Substitutions in a minibinder against a DUF1499 protein

The binder covers a largely hydrophobic patch of loop and strand, with a pair of phenylalanines, on a DUF1499 domain-containing protein from Desulfobulbaceae. All structures and rankings here come from computation, not from experiment.

Target sequence: MLKNGRTPDAVGLRQGRLSPLPPTPNAVSSQTEDEQRHVAPLAFTGDRQETHQALRQAITGYPGKVKIVTDTPAYIHCVFSSATFGFRDDVEFLLDDTSHVVHFRSASRLGYSDLGVNRRRYAALAALYRRPPRQ

Starting binder, 67 residues: QLDFSPAELERYVRAAREVLSGRREIPEAFLELMARDGITHEGLSPEEIEELARRFLARVEEERRAQ

Predicted starting complex, target first:
Amino acid sequence: MLKNGRTPDAVGLRQGRLSPLPPTPNAVSSQTEDEQRHVAPLAFTGDRQETHQALRQAITGYPGKVKIVTDTPAYIHCVFSSATFGFRDDVEFLLDDTSHVVHFRSASRLGYSDLGVNRRRYAALAALYRRPPRQ
Amino acid sequence: QLDFSPAELERYVRAAREVLSGRREIPEAFLELMARDGITHEGLSPEEIEELARRFLARVEEERRAQ
């Protein structure tokens, strides 16, 4: 309960990078060396501003309760929650201008296993992110 | 907090209890409950489905006690 209700210390950038994942199978990242929990980063859809806008649209278009906690030109942290099953998951996007990719970290606050939710949500967010912009 | 009608809640609680009874296919109502939260059953073990059912029933009980 207390752990589920507060932002974990791992959330945020450390020297411009996303934090390593905990040892439990309840997280995925584009910056982990653990292949079982690795997800591919997203390519930019344009410049950083256009990419940031596409990410915001994907986040707000995803079905589910979300709160955007931090939103800067290069970094977004949001929390997806489920009242039904009691999950709270921290989702972070880092827009890396050096490599022109968006790095991703998604980790559950509680439980040993996330039941694959973090990986499946990433796939859905990526699909929304790749949709063409409206005219 | 759970935003279900009384009829929906009863239907979902019954489905969760059926999951925990074992030996059954996943009830359609429980699949619907999972889908409302963006969770598909593909790739989940029976034990993981049971864990979801236990979590749901715990949330229902927690909400009843908070009233």

At the start, the binder's L33, D37, I39, L52, R55 and F56 surround target F85, while its L44, E48 and L52 meet target L115. Binder D37 hydrogen-bonds to target S82, and binder R59 to the backbone of target A83. Every substitution is in the binder, and each design is made from, and compared with, the best design so far.

What does F30V/D37Y do in helix 2?

Prediction: It ranks worse, with no reliable pose. F30 only grazed target F85, whereas D37 lay against it and bonded to target S82. A bulky tyrosine may not fit there, though the smaller valine could also loosen the binder's core.

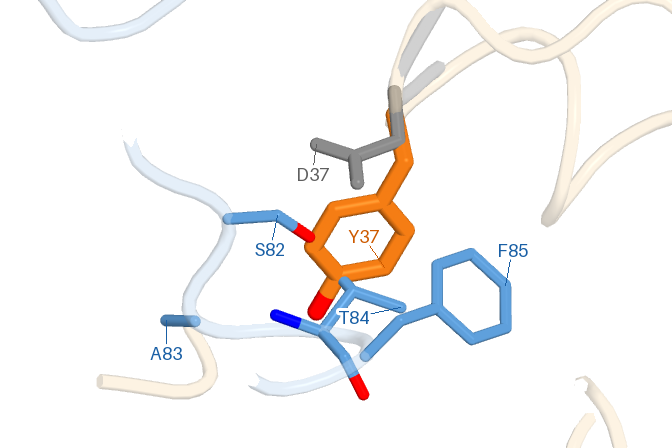
D37Y on the earlier pose near target S82, A83, T84 and F85, with the old side chain gray, the new one orange and target residues blue. Dashes in these pictures mark polar contacts in a single prediction; a bond that most other predictions lack is treated as absent in the text.

How does Q1L/R55Q, at the N-terminus and in helix 3, fare?

Prediction: Predicted affinity decreases, and the binder's placement becomes uncertain. Q1 lightly brushed target A83, and R55 lay against target F85 and F87. Glutamine is shorter than arginine and uncharged, but the loss cannot be assigned to either substitution.

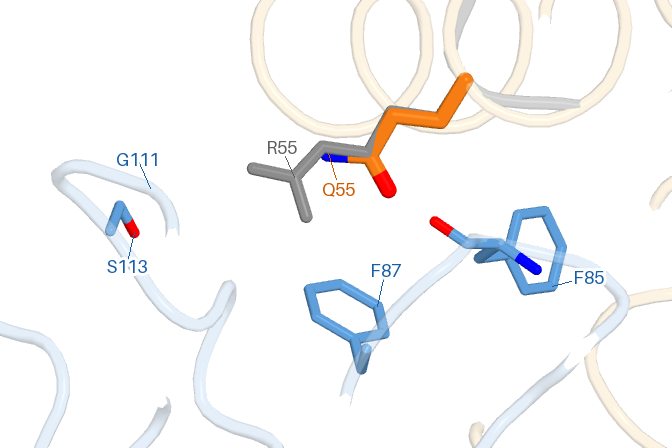
R55Q on the earlier pose, with target F85, F87, G111 and S113.

What follows from Q1M/L52D, in the same regions?

Prediction: This design ranks worse and has no dependable pose. Q1 was marginal, but L52 touched target F85, F87 and L115. Placing a carboxylate among those hydrophobic side chains is the likelier cost.

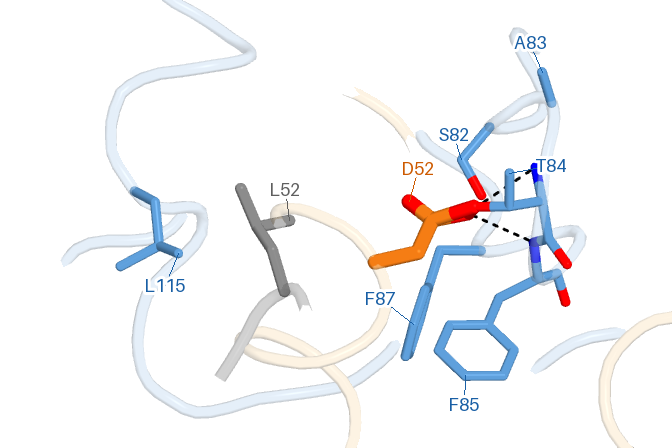
L52D with target S82 through F85, F87 and L115.

What about Q1E/M34Q, at the N-terminus and in helix 2?

Prediction: Modelled affinity decreases, and the pose is unresolved. Q1 and M34 only skimmed target A83 and F85, respectively, so the contacts explain little. The starting sequence remains the best design so far.

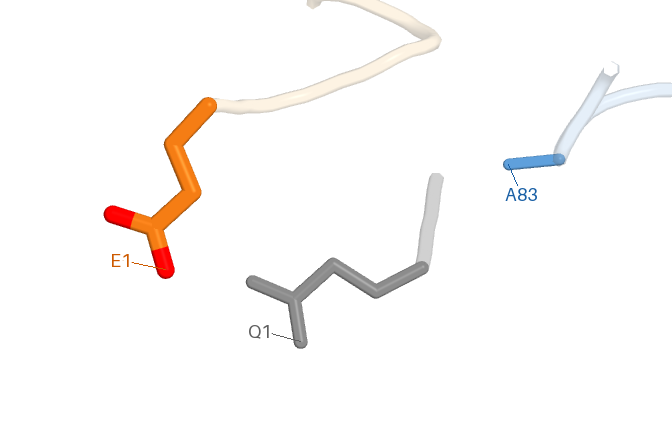
Q1E on the earlier pose, beside target A83.

Where does E25P/R55D, in a loop and helix 3, rank?

Prediction: It ranks better and is carried forward. Position 25 has no stable target contact before or after, and D55 gives up arginine's contacts with target F85 and F87. The binder shifts: L2 now meets target T84, and D37 gains hydrogen bonds to that threonine and its backbone, while I39 leaves target F85 and L44 leaves target L115.

Arginine's packing is therefore dispensable in this pose. Proline may stiffen the loop, or aspartate may favor the shift, but their effects are not separated.

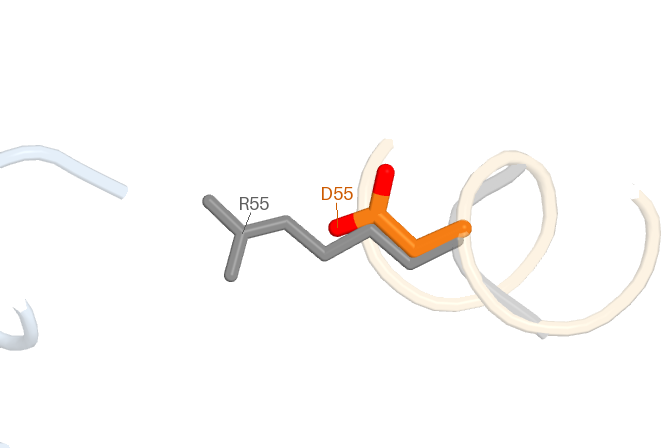
R55D with the old binder laid onto the new pose, where no target residue is near enough to draw.

What is the effect of F56D/R59G in helix 3?

Prediction: Predicted affinity decreases sharply, leaving no trustworthy pose. F56 rested on target T84, and R59 bonded to the backbone of target A83 and T84. Aspartate lacks the ring's packing surface, while glycine removes the bonding side chain and tends to weaken helices. Either could matter.

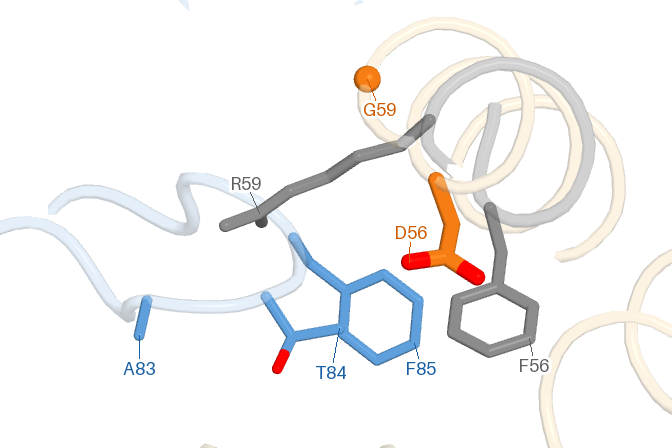
F56D and R59G beside target A83, T84 and F85.

How does R36A/I39M, in helix 2 and the following loop, compare?

Prediction: It ranks far better and becomes the best design so far. Neither R36 nor A36 steadily touches the target. M39 meets target F87, L110 and G111, just as I39 did, and a backbone hydrogen bond between binder E42 and target Y112 disappears. The contacts do not account for the gain. Flexible methionine may fit more snugly, or alanine may stabilize the helix.

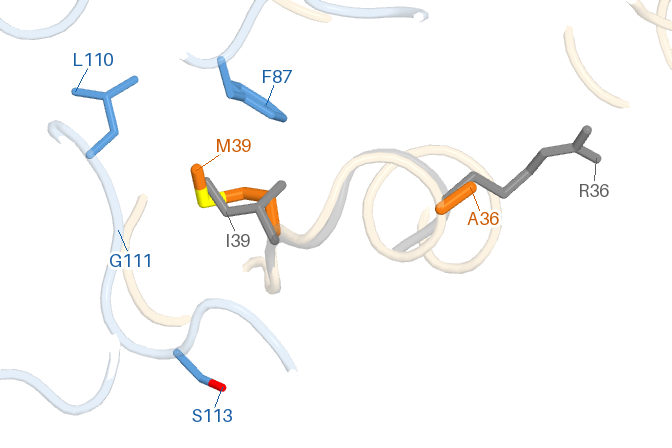
I39M and R36A with target F87, L110, G111 and S113.

What happens with M34F/D37N in helix 2?

Prediction: The design ranks far worse, without a credible pose. M34 lay against target F85. D37 nestled among target S82, T84, F85 and F87, bonding to S82 and the backbone of A83 through F85. Asparagine replaces an accepting oxygen with a donor group and loses the charge, which may upset that network. The new phenylalanine could also crowd target F85.

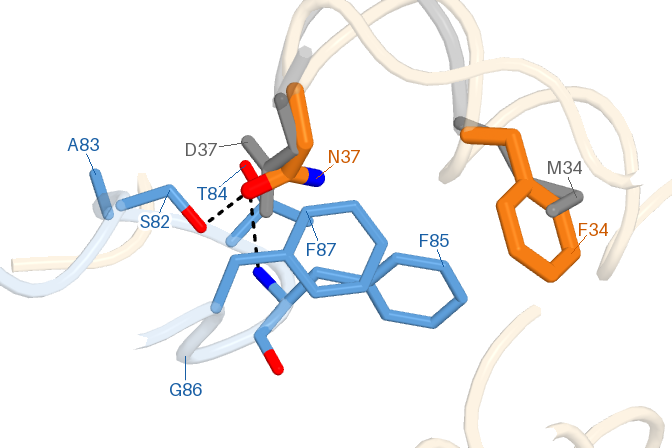
D37N and M34F with target S82 through F87.

And D37V/G43N, in helix 2 and the following loop?

Prediction: Computed affinity decreases greatly, and no clear pose emerges. Valine's side chain cannot make the hydrogen bonds of D37. G43 was only in light contact with target G111 and Y112, though replacing glycine may also restrict the binder's loop.

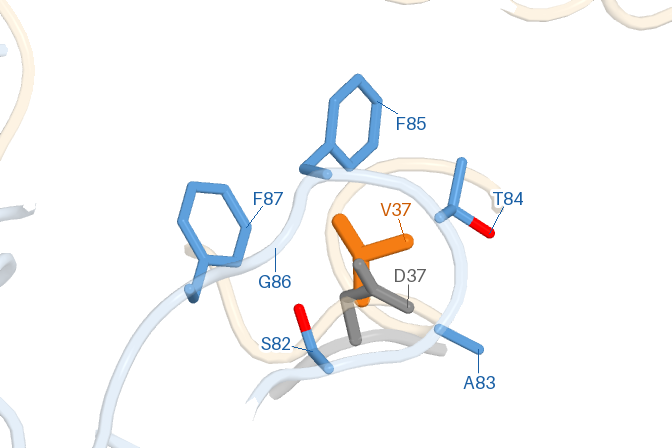
D37V on the earlier pose, with target S82 through F87.

What comes of D37N/L52M, in helices 2 and 3?

Prediction: It ranks far worse, with uncertain placement. L52 touched target M1, F85 and F87, and methionine retains its hydrophobic character. A second loss with D37N points toward a need for aspartate, although that substitution is not tested alone.

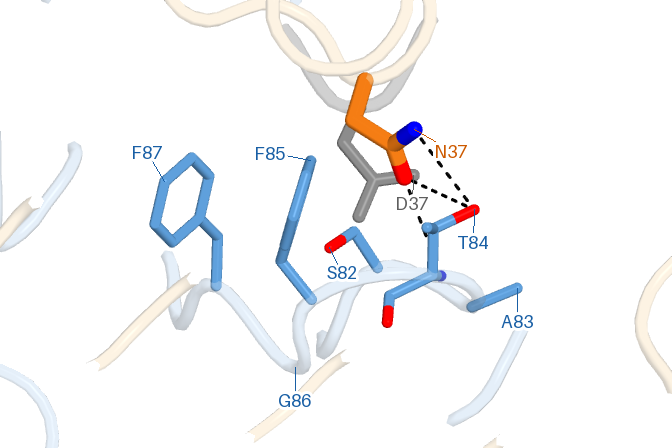
D37N with target S82 through F87.

How does helix 2 respond to F30L/L33S?

Prediction: There is a large decrease in predicted affinity, and the pose is no longer reliable. Both residues pressed against target F85, with L33 also reaching target T84. Smaller side chains, especially polar serine, probably leave that ring less well covered.

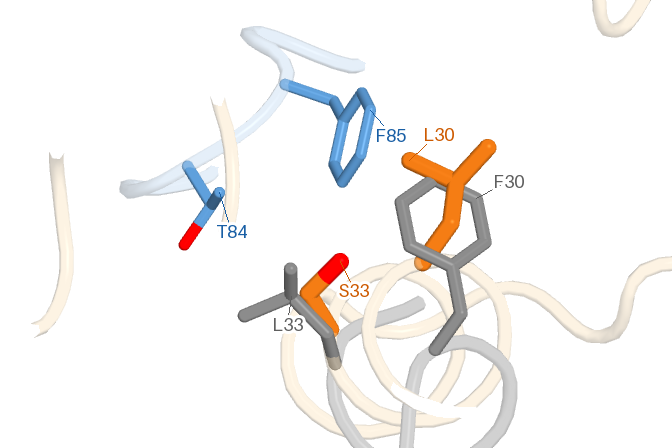
L33S and F30L beside target T84 and F85.

What does E42V/E48L do in the loop and helix 3?

Prediction: Predicted affinity increases, and both substitutions are kept. V42 sits against target Y112, which E42 only brushed, and L48 retains the contact with target M1. Nonpolar side chains plausibly suit an aromatic ring and a methionine better than glutamates do, though their separate contributions are unknown.

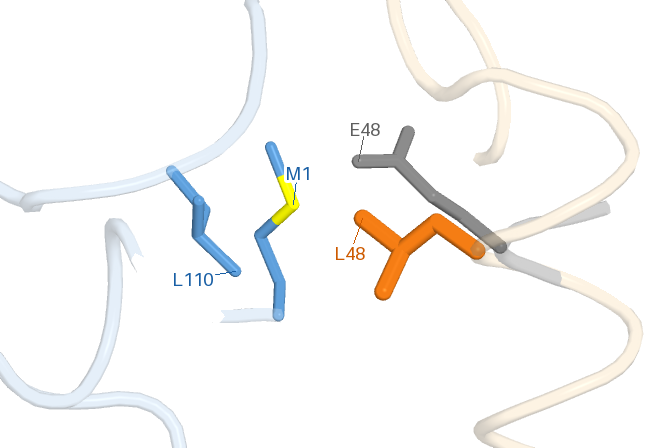
E48L with target M1 and L110.

How does M39Y/V42M fare in that loop?

Prediction: It ranks far worse and yields no dependable pose. M39 fitted against target F87, L110 and G111, and V42 against target Y112. Both replacements are larger, so crowding is plausible, particularly from tyrosine's rigid ring.

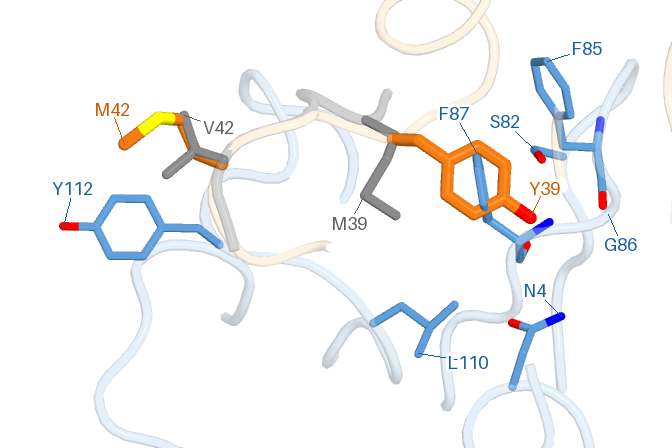
M39Y and V42M on the earlier pose, with target residues including F87, L110 and Y112.

What is the outcome of E51M/F56I in helix 3?

Prediction: Modelled affinity decreases steeply, with the pose left in doubt. E51 touched target M1, and F56 touched target T84. Together with the F56D design, this suggests that phenylalanine's size or shape matters, but E51M may share responsibility.

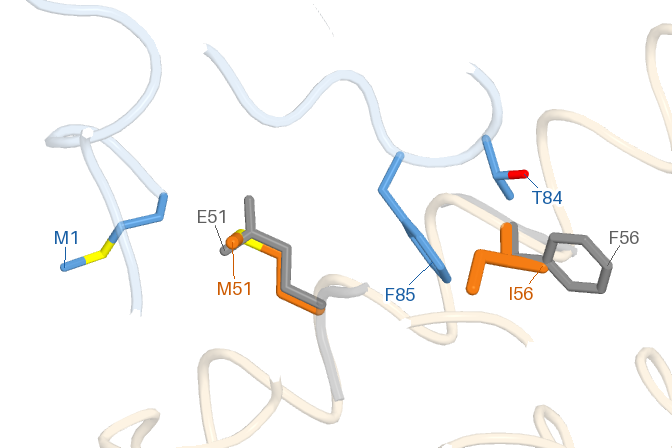
E51M and F56I on the earlier pose, with target M1, T84 and F85.

Where does L33F/D37E, in helix 2, rank?

Prediction: It ranks far worse, and no settled pose is found. Glutamate keeps the charge of D37, but its extra carbon may misplace the carboxylate relative to target S82 and the backbone of T84 and F85. Phenylalanine may also be too bulky where L33 met target T84 and F85.

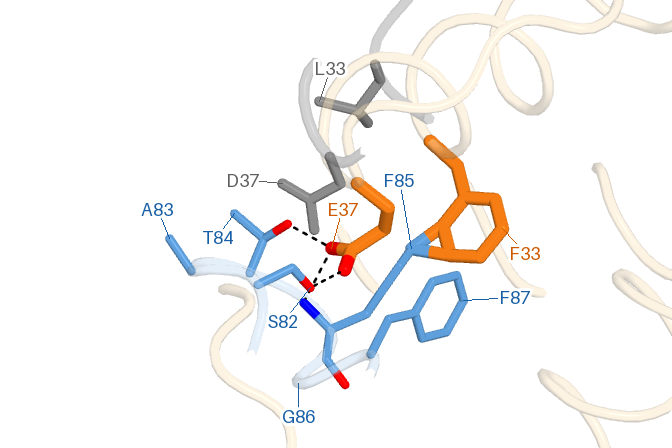
D37E and L33F with target S82 through F87.

What about L2R/L33F, near the N-terminus and in helix 2?

Prediction: Expected affinity decreases greatly, again without a reliable pose. Both leucines touched target T84, and L33 also met target F85. The repeated loss with L33F suggests a poor fit, though arginine brings its own length and charge to position 2.

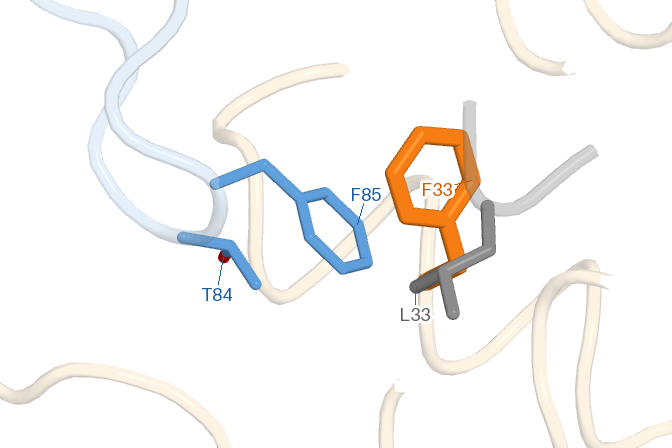
L33F beside target T84 and F85.

What does L2S/L33Q do at those positions?

Prediction: This design ranks far worse, although it retains a pose. S2 has no stable target contact, and Q33 touches target F85 but no longer T84. Binder R59 also loses its bond to the backbone of target A83. The polar replacements appear to loosen the grip around target T84.

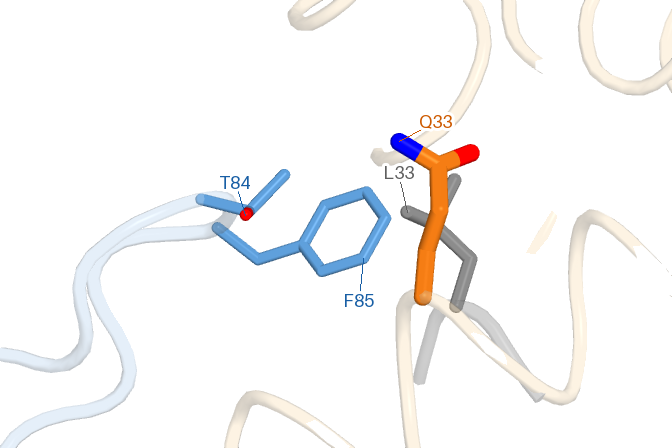
L33Q beside target T84 and F85.

The best design overall combines E25P/R55D, R36A/I39M and E42V/E48L. It ranks far better than the start, and its interface is predicted with confidence.

Final binder: QLDFSPAELERYVRAAREVLSGRRPIPEAFLELMAADGMTHVGLSPELIEELARDFLARVEEERRAQ

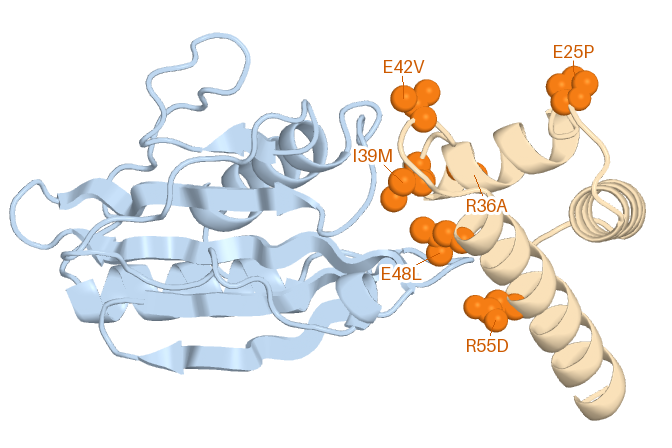
The final complex, with the target pale blue, the binder pale orange and side chains that differ from the start as orange spheres.

The predictions favor a binder that combines hydrogen bonding and hydrophobic cover around target S82 through F87. Aspartate at binder position 37 bonds to target S82 and the backbone of T84 and F85, while binder R59 bonds to the backbone of target A83 and T84. Binder F30, L33, M34 and L52 enclose target F85, and binder L2, L33 and F56 cover target T84.

Beside this center, the favored design places methionine at 39 against target F87, L110 and G111, valine at 42 against target Y112, and leucine at 48 against target M1. Binder T40 and E51 add contacts with target L115 and M1, respectively. Binder positions 25, 36 and 55 need no steady target contact.

Because the substitutions come in pairs, these preferences remain inferences. The predictions argue against replacing binder D37, even with asparagine or glutamate, putting polar side chains at 2, 33 or 52, placing aromatic bulk at 33, 34 or 39, and giving up the phenylalanines at 30 and 56.